The binder covers a mostly helical surface of TrpR YerC/YecD from Candidatus Borkfalkia, where a serine-rich stretch lies between a tyrosine and an isoleucine on one side and a group of basic residues on the other. It is a minibinder of 90 residues. All structures and outcomes described here are computational predictions, untested by experiment.

Target sequence: MKESDKMLDILYATILNCKTKEDAAALLADLCTYQEIEQMAQRAAAAKLLSEGKTYAEIIEQTGISSATLSRVSKELHRGHGGYARCLPGDEGGA

Starting binder sequence: SSPPEREILQAQIDELDKKIDFLEAIREPFANQAAEAQAEVEELEGEGAGEDDPIVQTLRQIIKTLDGIIFPYLLQIEEHYNKIEALKAQ

Predicted starting complex, target first:
Amino acid sequence: MKESDKMLDILYATILNCKTKEDAAALLADLCTYQEIEQMAQRAAAAKLLSEGKTYAEIIEQTGISSATLSRVSKELHRGHGGYARCLPGDEGGA
Amino acid sequence: SSPPEREILQAQIDELDKKIDFLEAIREPFANQAAEAQAEVEELEGEGAGEDDPIVQTLRQIIKTLDGIIFPYLLQIEEHYNKIEALKAQ
């Protein structure tokens, strides 16, 4: 197992140990710059809105995301690794 | 749907996927240029440039122009994804 694979496993396990919103906020603040957190939050919000069927124009208006970044979010949602589809919060009771 | 209808639907989806591929190839250089300009803004700001710095202002205008170029392609890509979803729901 490569050393980088071991470090990634630690990261994934650390993320999985977050039990509350407060845990996630503290972990991200420790791991990331404020700008990195804002960028990730913007991308996650845009991906969520895309999955709900919002138009690209609505998403830009609601999140302030650039067209360049939104196009990457859309590409990852439709043709990417499945992380958004599996991990984004859904509505209570499904879809 | 019957097997011939599924083949027709899949061919339509494949054609839309090719249109998306083409639009992505056109858009990608502009998106890369916007990312490079943004990185330069961040470097200058990290060196102490304020928001009134003329180079920072110029780079931000370039980014705004590139976003305006990208947006119409993004809308066409959105339209094609919506068509693909509608076809898959049949």

Each round makes one edit to the current lead, the best design up to that point.

## Round 1: I70Q

With I70Q in place, the binder is predicted to underperform the starting design. I70, on binder helix 2, rests against target S67 and A68. The glutamine variant cannot be placed reliably, so its contacts offer no explanation, and the edit is dropped.

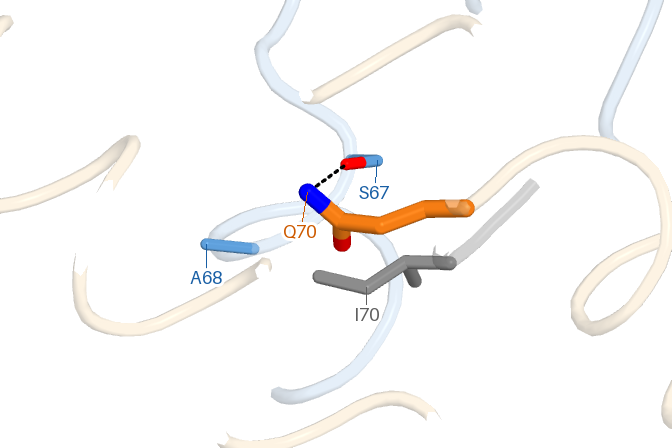
I70Q, with the old side chain in gray, the new one in orange and target S67 and A68 in blue. In every panel, a dashed line is a polar contact in that particular model; the discussion ignores those that don't recur across predictions.

## Round 2: R27M

With R27M, the modelled binder holds the target far more tightly. R27, on helix 1, lies against target S71 and hydrogen bonds to it, whereas methionine only grazes it. Elsewhere, binder D67 gains hydrogen bonds to the backbone and side chain of target S67. The benefit may therefore be indirect, with removal of the long, charged arginine letting helix 2 settle. This variant becomes the current lead.

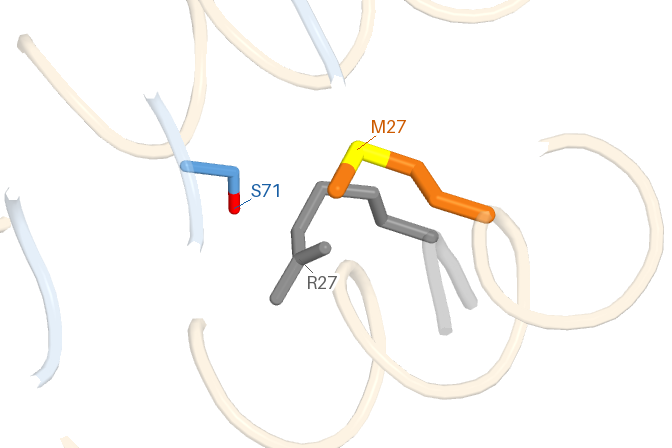
R27M beside target S71.

## Round 3: E85D

The bottom line on E85D is that predicted binding is essentially unaffected. Neither acid makes a lasting target contact from this helix 2 position. Binder D67 gains contact with target S66, while D17 and I20 each lose an interaction with target R79, with no evident net effect. E85 stays.

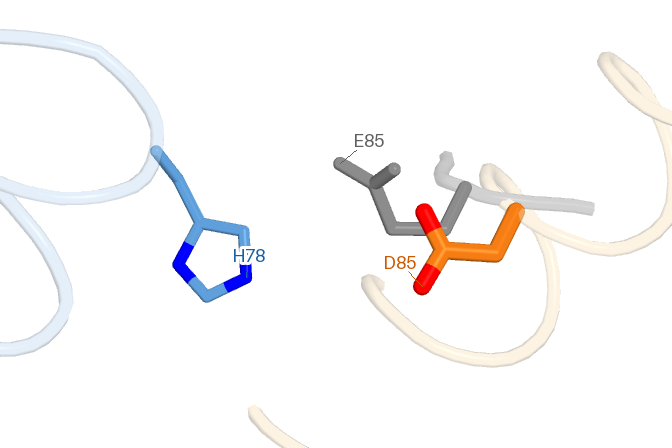
E85D near target H78.

## Round 4: Y81F

Y81F roughly retains the computed affinity of the current lead. On helix 2, both rings lie against target H78 and R79, but only tyrosine hydrogen bonds to R79. The hydroxyl thus seems dispensable, although the lead keeps Y81.

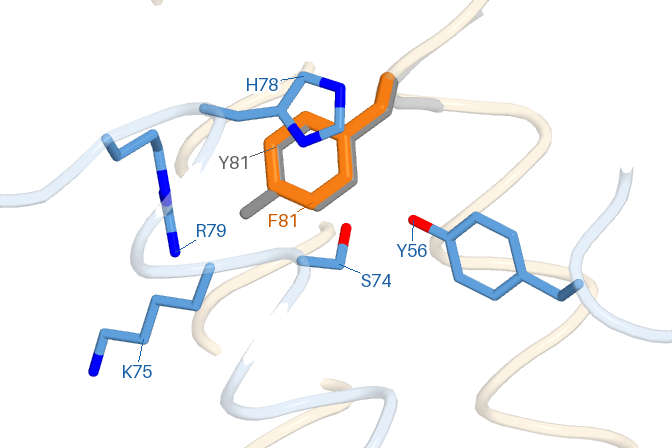
Y81F among target Y56, H78 and R79.

## Round 5: Y81D

The Y81D variant is predicted to be a weaker binder than the current lead. Aspartate still touches target H78 and forms a hydrogen bond to Y56, but it gives up R79, and binder D17 also loses a hydrogen bond to that arginine. Since phenylalanine is tolerated, the likely requirement is a ring broad enough to cover both H78 and R79. The edit is dropped.

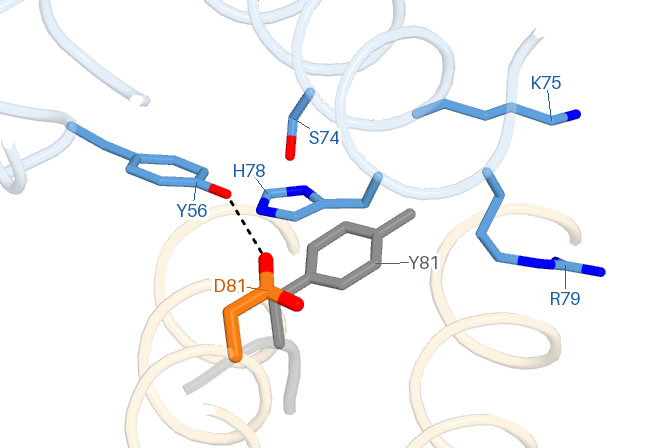
Y81D with target Y56, H78 and R79.

## Round 6: E78L

For E78L, the computed verdict is an impaired binder. E78, on helix 2, sits against target Y56 and hydrogen bonds to its backbone. Leucine has no polar group for that bond and merely brushes target L50 and S74. Binder F71 trades target I60 for Y56, and new contacts from binder M27 and E42 apparently fail to compensate. E78 stays.

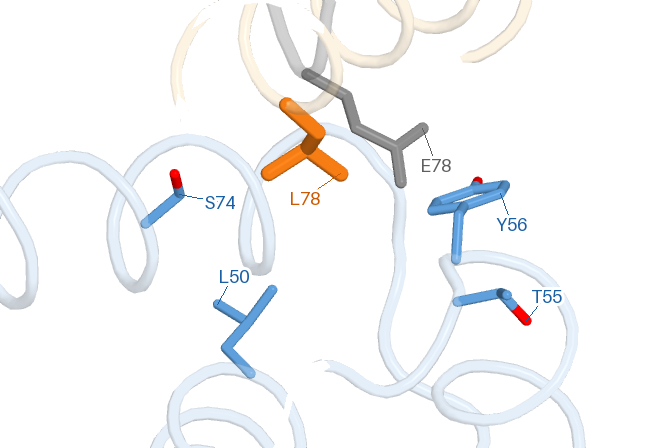
E78L with target L50, T55, Y56 and S74.

## Round 7: E78Y

With E78Y in place, the binder is expected to fall short of the current lead. Tyrosine lies along target T55 and Y56, but hydrogen bonds to the backbone of G53 and K54 in place of Y56. Binder D67 also loses its bond to the target S67 side chain, and binder L74 leaves target L70. Bonds to neighbouring backbone seem a poor substitute for the one glutamate makes, and the edit is set aside.

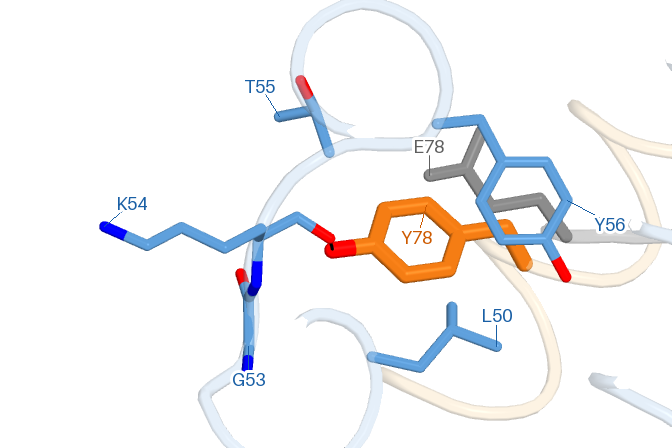
E78Y with target G53, K54, T55 and Y56.

## Round 8: I70Q

I70Q, now made alongside M27, gives a binder modelled to hold the target more tightly. Isoleucine sits against target S67 and A68, while glutamine hardly reaches them. Binder M27 gains contact with S67, and I20 loses contact with target R79. These shifts do not clearly explain the gain, but the contrast with round 1 suggests that the preference at position 70 depends on residue 27. The current lead becomes R27M/I70Q.

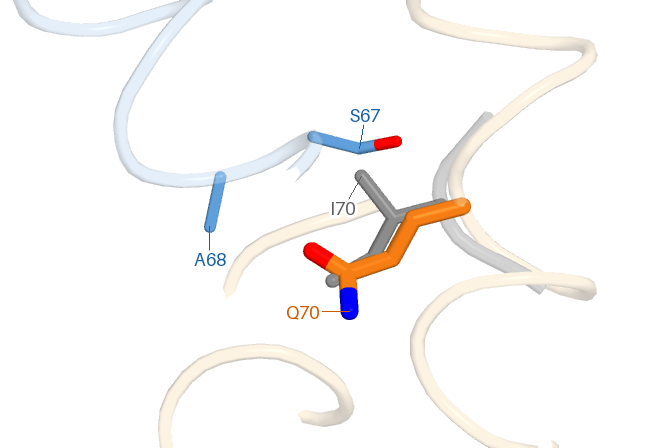
I70Q beside target S67 and A68.

## Round 9: F71L

The net result of F71L is little change in predicted binding. F71, on helix 2, leans on target I60, whereas the smaller leucine only skims I60 and S67. Close aromatic packing here appears to add little. The lead keeps F71.

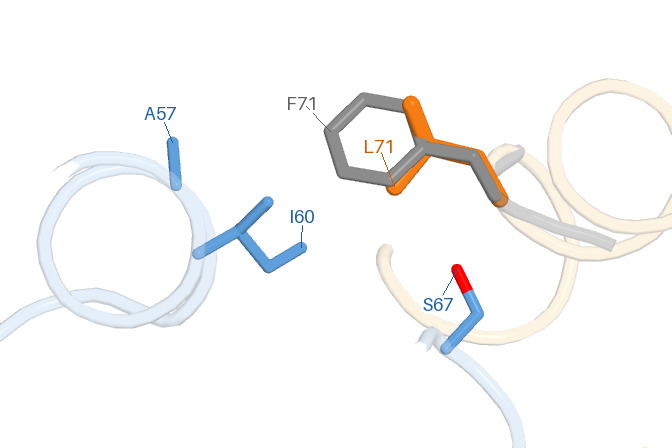
F71L with target A57, I60 and S67.

## Round 10: D67N

After D67N, computed affinity is greatly diminished relative to the current lead. D67, on helix 2, hydrogen bonds to both the backbone and side chain of target S67. Asparagine has only a backbone-mediated bond to S67 and rests against S66, while binder F71 gains contact with target A57. S67 lies at the start of a helix, where exposed backbone NH groups generally favor a negative charge, which may be why a neutral amide of similar size does so poorly. D67 stays.

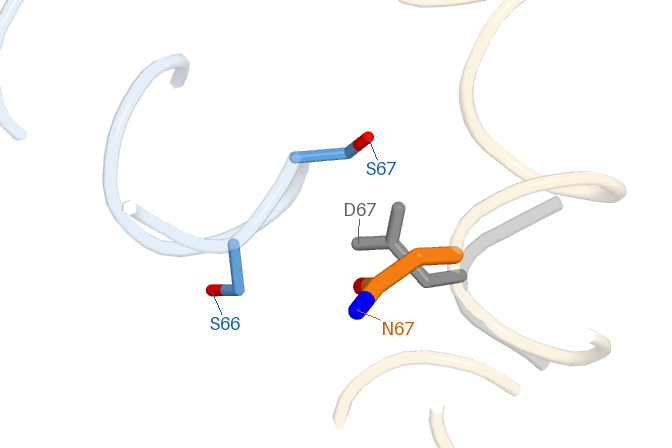
D67N beside target S66 and S67.

## Round 11: E78F

The E78F variant is predicted to be a far weaker binder than the current lead. Phenylalanine finds no stable contact, forfeiting both the packing and the backbone bond at target Y56. Binder E24 also loses its salt bridge to target R79. As with leucine, hydrophobic bulk seems unable to replace the carboxylate, and the edit is dropped.

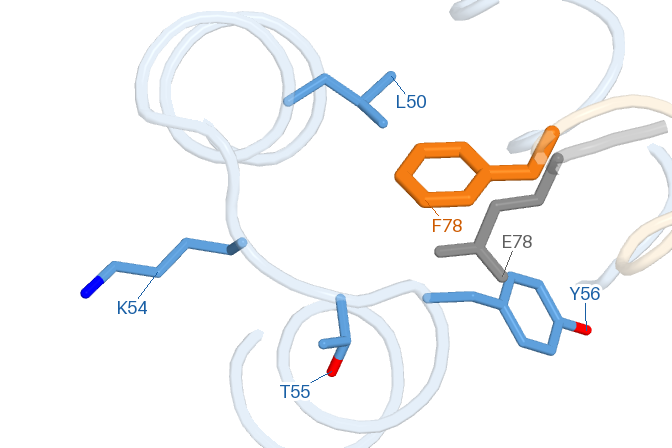
E78F with target L50, K54, T55 and Y56.

## Round 12: L74H

The predicted verdict on L74H is a severely impaired binder. L74, on helix 2, nestles among target Y56, S67 and S71. Histidine keeps Y56 and S71 and adds a hydrogen bond to S71, but the binder shifts on the target. Despite some new contacts, binder M27 leaves target S67, D67 loses its bond to the S67 backbone, and F71 leaves target I60. This central site probably fits a nonpolar, aliphatic side chain better than a rigid polar ring. L74 stays.

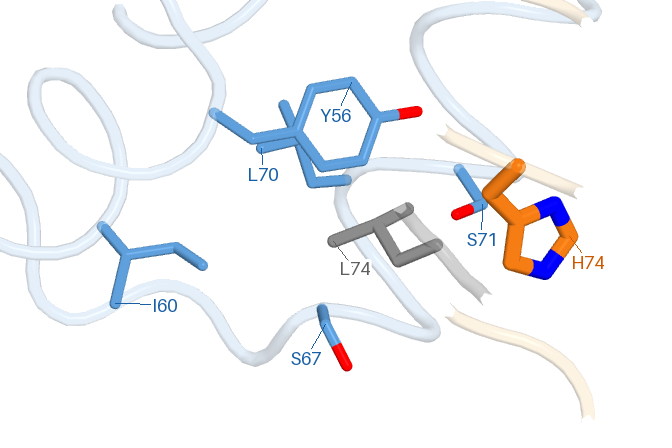
L74H among target Y56, I60, S67, L70 and S71.

## Round 13: E78V

With E78V in place, the binder is expected to perform far below the current lead. No trustworthy placement emerges for this variant, so its contacts cannot be read. The short, nonpolar valine side chain could not, however, reproduce glutamate's bond to the target Y56 backbone. The edit is dropped.

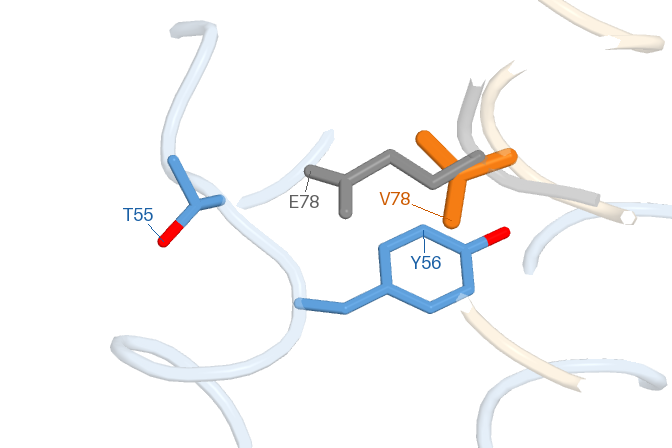
E78V near target T55 and Y56.

## Round 14: E85Q

As for E85Q, the modelled binder holds the target much as the current lead does. E85 touches target H78 in this lead, and glutamine makes no persistent contact. That touch appears to matter little, and E85 is kept.

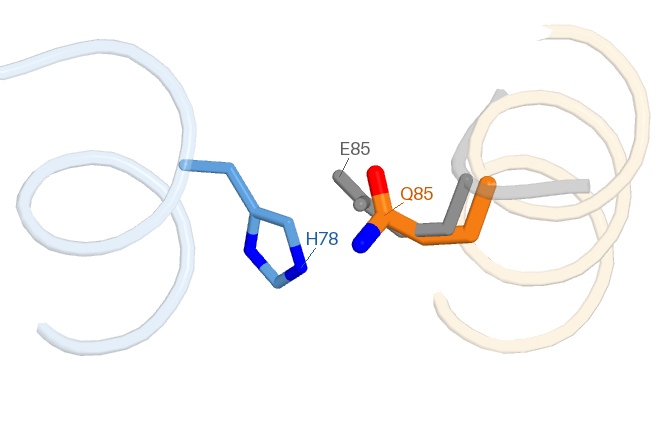
E85Q near target H78.

## Round 15: A89N

The upshot of A89N is essentially unchanged predicted binding. Position 89 lies at the end of helix 2, where neither alanine nor asparagine engages the target. The edit is not carried forward.

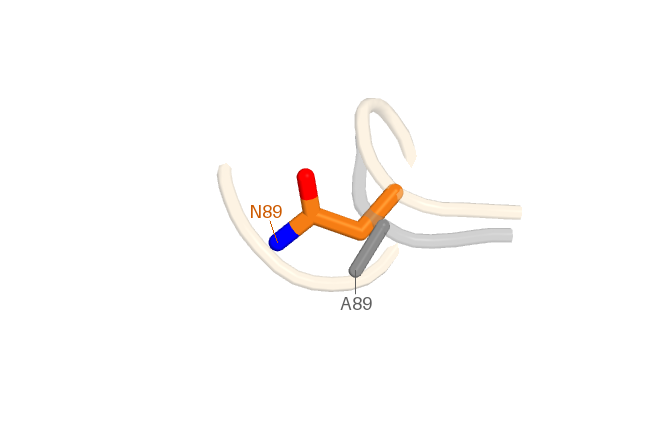
A89N, with no target residue close enough to be drawn.

## Round 16: Q38E

Q38E leaves computed affinity about level with the current lead. Neither side chain holds a target contact from this helix 1 position, so the added charge presumably has no partner. Q38 stays.

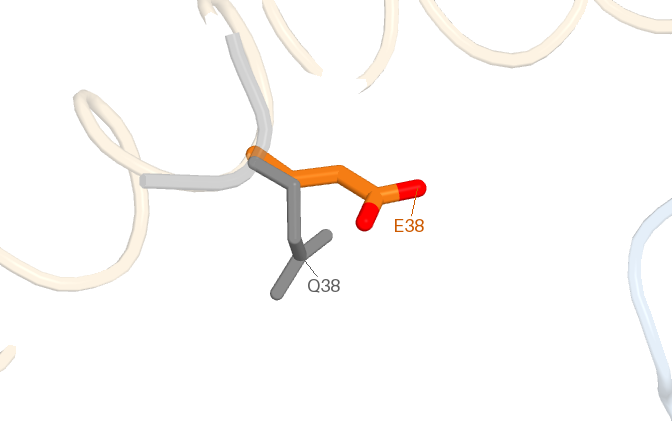
Q38E, with no target residue within drawing range.

## Round 17: E24Y

The E24Y variant is predicted to be a weaker binder than the current lead. E24, on helix 1, forms salt bridges with target K75 and R79, which tyrosine exchanges for packing against S71 and K75. Binder I20 regains contact with R79, but Y81 loses its hold there and M27 leaves target S67. Charge pairing seems to suit this basic patch better than aromatic packing, and E24 is kept.

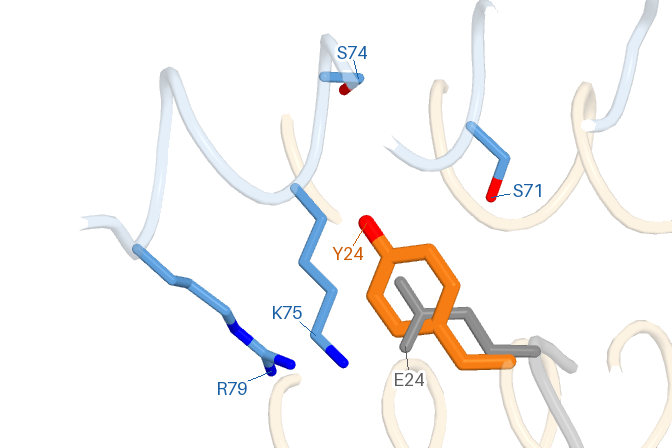
E24Y with target S71, K75 and R79.

## The final design

The best design overall is R27M/I70Q, which is predicted to bind far better than the start and has a confidently modelled interface.

Final binder sequence: SSPPEREILQAQIDELDKKIDFLEAIMEPFANQAAEAQAEVEELEGEGAGEDDPIVQTLRQIIKTLDGIQFPYLLQIEEHYNKIEALKAQ

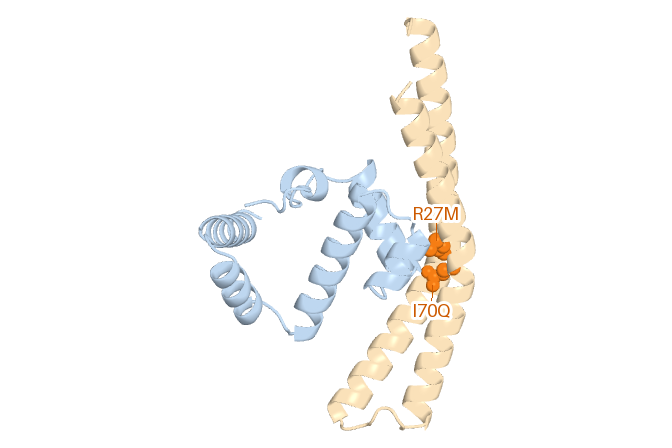
The final complex, with the target in pale blue, the binder in pale orange and the R27M/I70Q side chains as orange spheres.

## What this target wants from a binder

The predictions favor a nonpolar centre flanked by two acids on binder helix 2. L74 fits among target Y56, S67 and S71, while D67 hydrogen bonds to target S67 and E78 to the backbone of target Y56. At the basic patch, they favor acids on helix 1: D17, D21 and E24 pair with target R79, and E24 also with K75, although only E24 is tested by an edit. Binder position 81 suits an aromatic ring, either tyrosine or phenylalanine, against target H78 and R79.

Methionine is strongly preferred to arginine at binder position 27, and glutamine beats isoleucine at 70 only once that methionine is present. Positions 38, 71, 85 and 89 tolerate the edits tried. The changes to avoid, according to the predictions, are neutralizing D67, putting histidine at 74 or aspartate at 81, and trading E24 for tyrosine or E78 for a hydrophobic or aromatic side chain.